Side-chain changes in a nanobody designed against Prp

The target was the ribosomal-processing cysteine protease Prp from Negativicutes, possibly a single domain of it.

Target sequence: MGLLKGECMVYFTKISSPANENIIGLLVRGHANYVKKDKDDIVCSAVSAIAQTALYGCNEYSKCNVNKIQKGYVSFTCDKTIQTEAIIKSAILGLKAIKETYPKCFKEE

Starting nanobody, numbered sequentially along the chain: QVQLVESGGGLVQAGGSLRLSCAASGFTFVIIYMAWYRQAPGKEREWVAAINNNFTDIKYADSVKGRFTISRDNAKNTVYLQMNSLKPEDTAVYYCYVQHEKKYWGQGTQVTVSA

All structures and changes in binding described here were computed, and none was measured.

Mutant 1. N53Q and N54H in CDR2 were combined with E101K in CDR3. In the starting design, the first incumbent, N53 hydrogen-bonded to target N67 and N54 grazed target N65. E101 lay against target Y11 and E109, with a backbone hydrogen bond to Y11 and a salt bridge to target R29. Together, the changes left predicted binding about the same and were not kept. Q53 lost its hydrogen bond, but H54 made one to the target N67 backbone. K101 packed on target Y11 and T13 and paired with target E108, so gains may have offset losses.

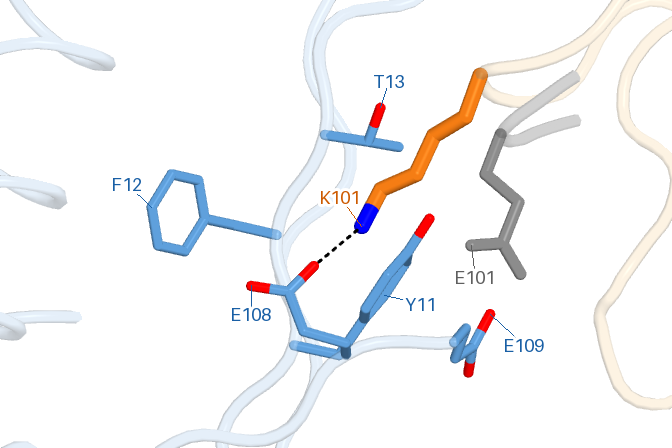
E101K near target Y11, T13, E108 and E109, with the old binder laid onto the new pose, the old side chain gray, the new one orange and target residues blue. These views use one predicted model apiece and draw its polar contacts as dashes; some don't hold up in repeat predictions, and the text doesn't count them.

Mutant 2. Y33F removed the hydroxyl from a CDR1 ring that rested on target I15, P18 and I24. Once it was introduced, the nanobody was predicted to bind neither more tightly nor more weakly, and the incumbent stayed. F33 kept only the contact with target P18. The hydroxyl therefore seemed dispensable on this nonpolar patch.

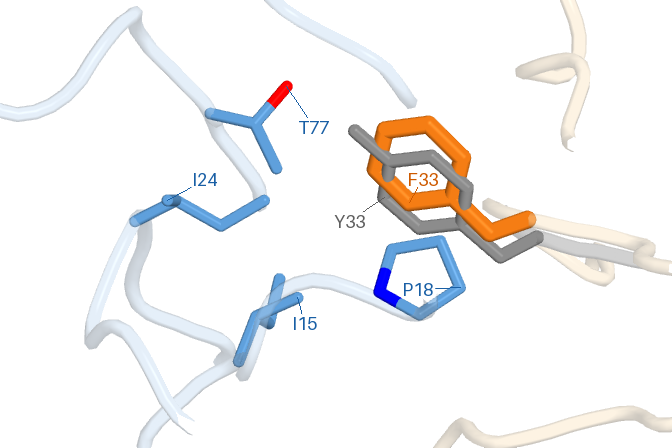
Y33F beside target I15, P18 and I24.

Mutant 3. T28S and Y33W in CDR1 were combined with N53R. The T28 backbone had hydrogen-bonded to target Q70, Y33 had covered the patch around target P18, and N53 had bonded to target N67. In this mutant the predicted hold on the target was far weaker, and the changes were discarded. No reliable binding mode emerged. The bulkier tryptophan or arginine may have fitted poorly, but no single change could be blamed.

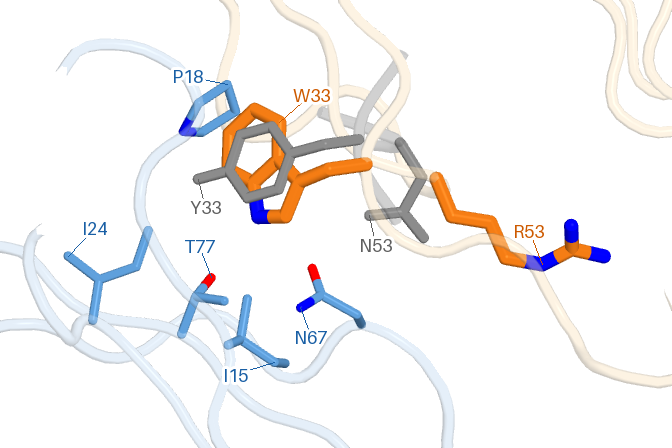
Y33W and N53R with target I15, P18, I24 and N67.

Mutant 4. V30T and I32T in CDR1 accompanied E101S. V30 had packed against target I69 and I32 against target N67, while E101 had engaged target Y11, R29 and E109. This combination pushed predicted binding downward and was dropped. The complex could not be modelled with confidence. Making two nonpolar side chains more polar while removing a charge may have cost both packing and a salt bridge.

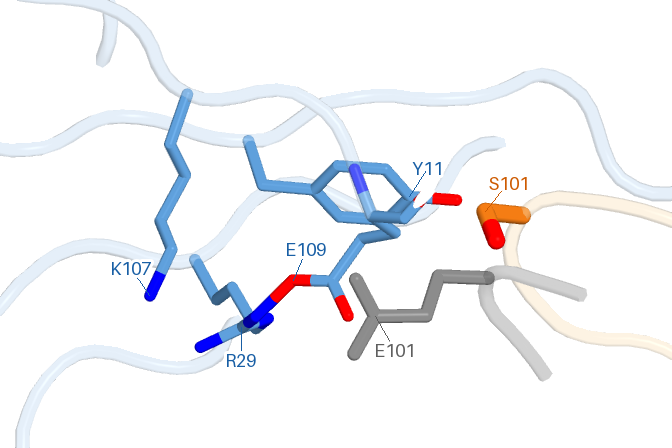
E101S near target Y11, R29 and E109.

Mutant 5. T56V replaced a hydroxyl with a methyl group in CDR2, where T56 hydrogen-bonded to target N65. The predicted effect on binding was essentially neutral, and threonine was retained. V56 could not form the bond and only brushed target N65, suggesting that this bond contributed little.

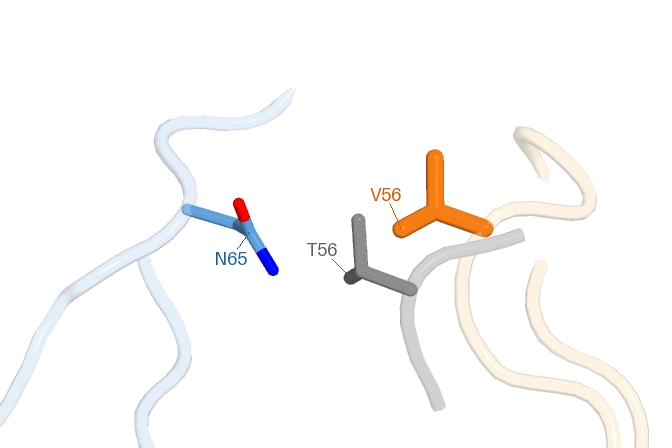
T56V next to target N65.

Mutant 6. Y33K put a flexible, charged side chain in place of the ring lying on target I15, P18 and I24. The change was predicted to hurt binding severely and was rejected. The mutant had no dependable pose. Given that phenylalanine was tolerated, the likely problem was the loss of a flat surface together with a charge placed against nonpolar residues.

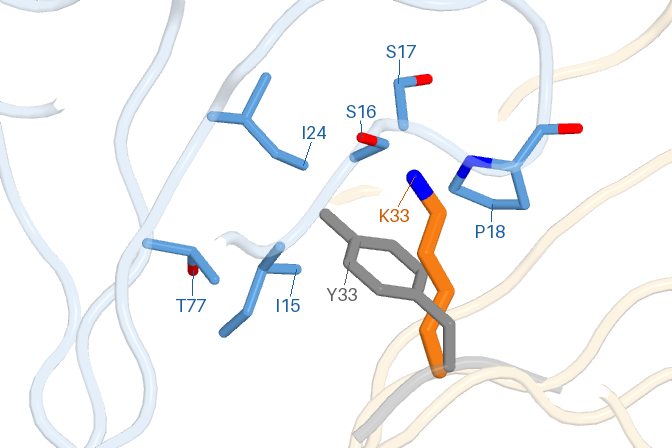
Y33K near target I15, P18 and I24, with the mutant laid onto the earlier design's pose.

Mutant 7. F29E introduced an acid into CDR1, where F29 packed against target Y73. With it in place, the nanobody was modelled as about as tight a binder as the incumbent, which was retained. E29 packed and formed a salt bridge with target R29, while binder V30 lost contact with target I69. The new charge pair may have roughly repaid the lost packing.

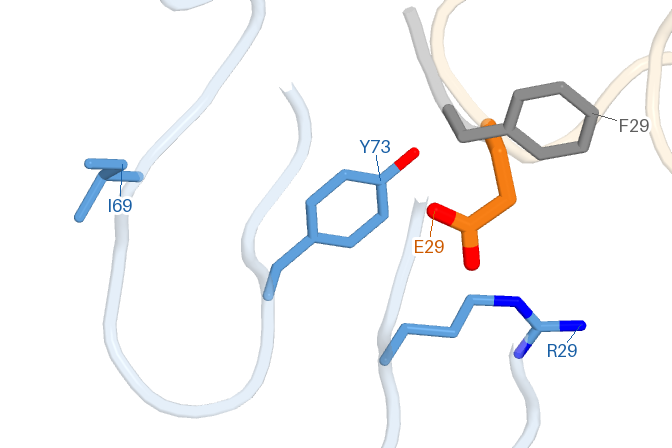
F29E among target R29, I69 and Y73.

Mutant 8. H100S shortened a CDR3 residue that made only marginal contact with target L27. The predicted hold on the target was stronger, and this mutant became the incumbent. S100 was just as marginal, so its own contacts did not explain the gain. Elsewhere, binder I32 reached target I15 as Y33 left it, and binder N54 packed against and hydrogen-bonded to target N65. The smaller residue may have let the neighboring loops settle more favorably.

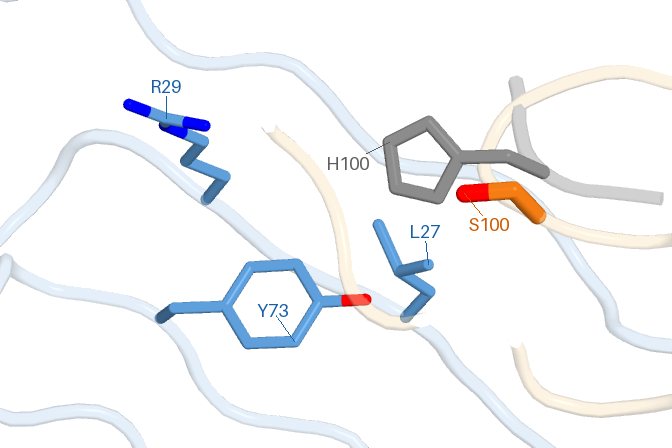
H100S near target L27, R29 and Y73.

Mutant 9. F29N placed a small amide where, in the new incumbent, the phenyl ring lay against target R29 and Y73. It pushed predicted binding upward and was carried forward with H100S. N29 still packed on target Y73. Binder I32 gained contact with target N67, and binder E101 with target L27 and R29, although binder N53 lost its bond to target N67 and N54 its packing on target N65. A compact, neutral residue may have suited this partly polar strand surface better than the ring or the glutamate tried earlier.

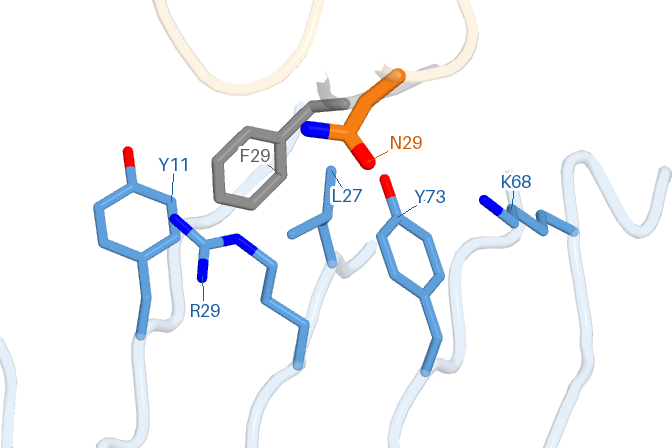
F29N with target Y11, L27, R29 and Y73.

Mutant 10. A50N and N53D in CDR2 were combined with K102R in CDR3. A50 had touched target P18, N53 had by now bonded to target N65, and K102 had paired with target E109. The predicted effect was favorable, and all three changes entered the incumbent. N50 and R102 kept their predecessors' partners, whereas D53 hydrogen-bonded to both target N65 and N67 and packed on the latter. Binder N29 gained a hydrogen bond to target Y73 and V30 packed on that ring, while binder E101 lost its salt bridge to target R29. A carboxylate accepting bonds from both target amides was a plausible source of the gain, but N53D was not tested alone.

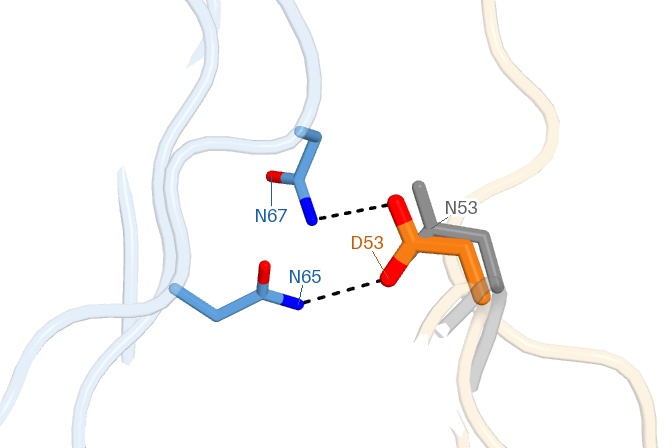
N53D beside target N65 and N67.

Mutant 11. Y33G removed the side chain that now packed on target P18 and I24. This was predicted to harm binding greatly, and the incumbent stood. G33 made no lasting contact with the target. Binder V30 and D53 also lost interactions with target N67, and binder N54 its packing on target N65. The ring thus appeared both to cover the nonpolar patch and to steady the surrounding interface.

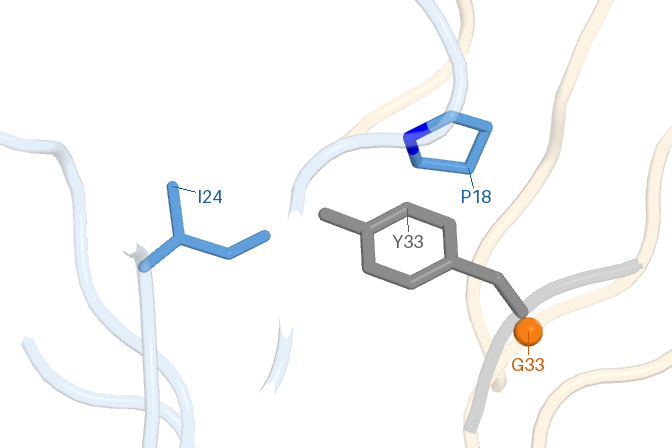
Y33G near target P18 and I24.

Mutant 12. N50R lengthened and charged the CDR2 residue resting on target P18. Once it was introduced, the nanobody became a far weaker binder in the prediction, and the change was not adopted. R50 still packed on target P18 and hydrogen-bonded to its backbone, but framework Y37 of the binder lost its own bond to that backbone. Arginine probably crowded a site that had accommodated alanine and asparagine.

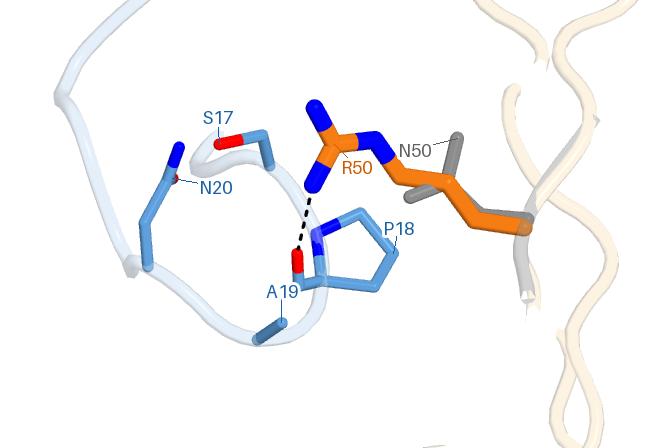
N50R against the target loop of S17, P18, A19 and N20.

Mutant 13. S100R placed a long, basic side chain where serine only skimmed target L27. The mutant's predicted hold was far weaker, so serine stayed. R100 hydrogen-bonded to target Y11 and formed a salt bridge with target E109, but the nanobody shifted on the target. Binder N29 lost target Y73, and binder V30 its packing on target N67. The new bonds apparently came at the expense of the CDR1 arrangement, consistent with the earlier preference for serine over histidine.

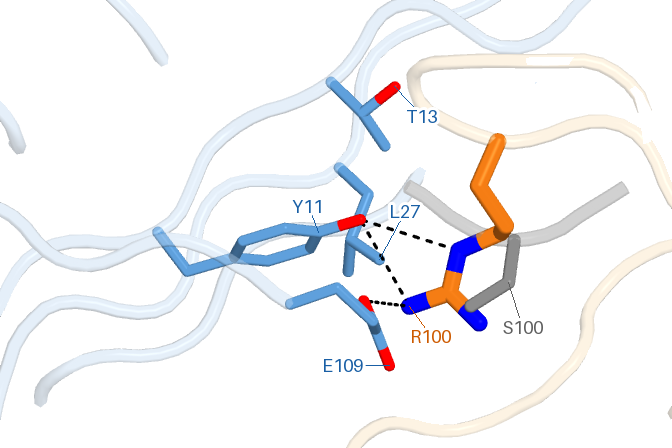
S100R near target Y11, L27 and E109, with the old binder laid onto the new pose.

Mutant 14. V30R, D53N and K103R altered all three CDRs. V30 had packed on target N67 and Y73, with a backbone hydrogen bond to Y73. D53 had bridged target N65 and N67, and K103 had paired with target E21. The set drove predicted binding sharply downward and was discarded. R30 and R103 made only glancing contacts, and N53 made no steady ones. Binder N29 also left target Y73, and binder I32 left target N67. Since asparagine had served at position 53 in earlier designs, that reversion seemed unlikely to be the whole explanation.

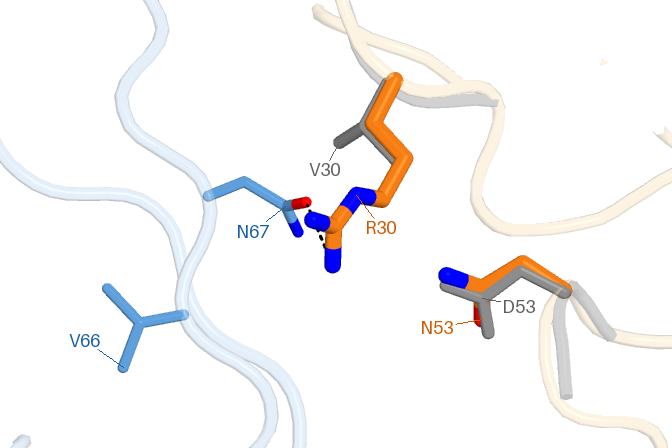
V30R and D53N near target V66 and N67, with the old binder laid onto the new pose.

Mutant 15. V30I, N50I and E101D were introduced together. V30 had contacted target N67 and Y73, and N50 target P18. E101 had packed on target Y11 and L27, with its backbone bonded to Y11. The predicted effect was strongly unfavorable, and the incumbent was unchanged. I30 lay on target N67 and K68 instead of Y73, while I50 stayed on target P18. D101 gained a salt bridge to target R29 but gave up Y11 and L27. Binder D53 lost its bond to target N67, and K103 its pairing with target E21. Even modest changes in shape apparently disturbed the fit, though their shares could not be separated.

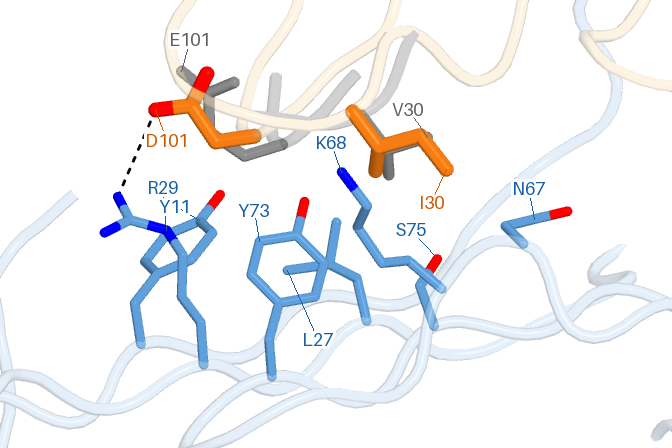
E101D and V30I with target Y11, L27, R29, N67, K68 and Y73.

Mutant 16. V30M, D53Q and E101L changed the residues that contacted, respectively, target N67 and Y73, target N65 and N67, and target Y11 and L27. They were predicted to hurt binding severely and were not kept. L101 preserved the glutamate's contacts, but M30 moved from target Y73 toward K68, and Q53 bonded only to target N67. Binder N29 and N54 lost their hydrogen bonds to target Y73 and N65, although binder T56 gained one to N65. The longer residues at positions 30 and 53 were the likelier causes, but neither was isolated.

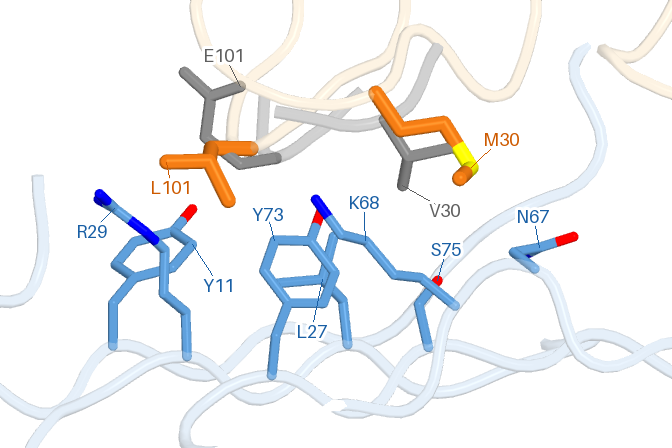
E101L and V30M with target Y11, L27, N67, K68 and Y73.

The best design was mutant 10, which carried F29N, A50N, N53D, H100S and K102R. Its interface was modelled with confidence, and it was predicted to bind far better than the starting nanobody.

Final sequence: QVQLVESGGGLVQAGGSLRLSCAASGFTNVIIYMAWYRQAPGKEREWVANINDNFTDIKYADSVKGRFTISRDNAKNTVYLQMNSLKPEDTAVYYCYVQSERKYWGQGTQVTVSA

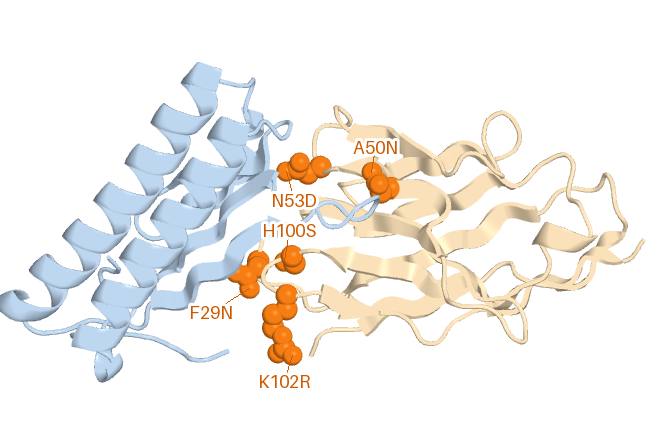
The whole final complex, with the target pale blue, the binder pale orange and the side chains that differ from the start shown as orange spheres.

The predictions favored a binder that enclosed the target's P18 loop. This called for tyrosine or phenylalanine at binder position 33 and a small residue at 50, alongside binder Y37, W47 and Y97. Lysine or glycine at 33 and arginine at 50 were each strongly disfavored.

Along the target strands, the predictions favored compact side chains: binder N29 and V30 against target Y73, binder I32 against target I15 and N67, and binder D53 and N54 bonding to the target's N65 and N67 amides. Every mutant that replaced V30 was predicted to bind more weakly, although each carried other changes. The hydroxyl of binder T56 appeared optional.

In CDR3, the preferred arrangement had serine at 100, E101 against target Y11 and L27, and basic residues at 102 and 103 facing target E109 and E21. The main feature to avoid was a long side chain at 50 or 100, where arginine made new bonds but displaced existing ones and sharply lowered predicted binding.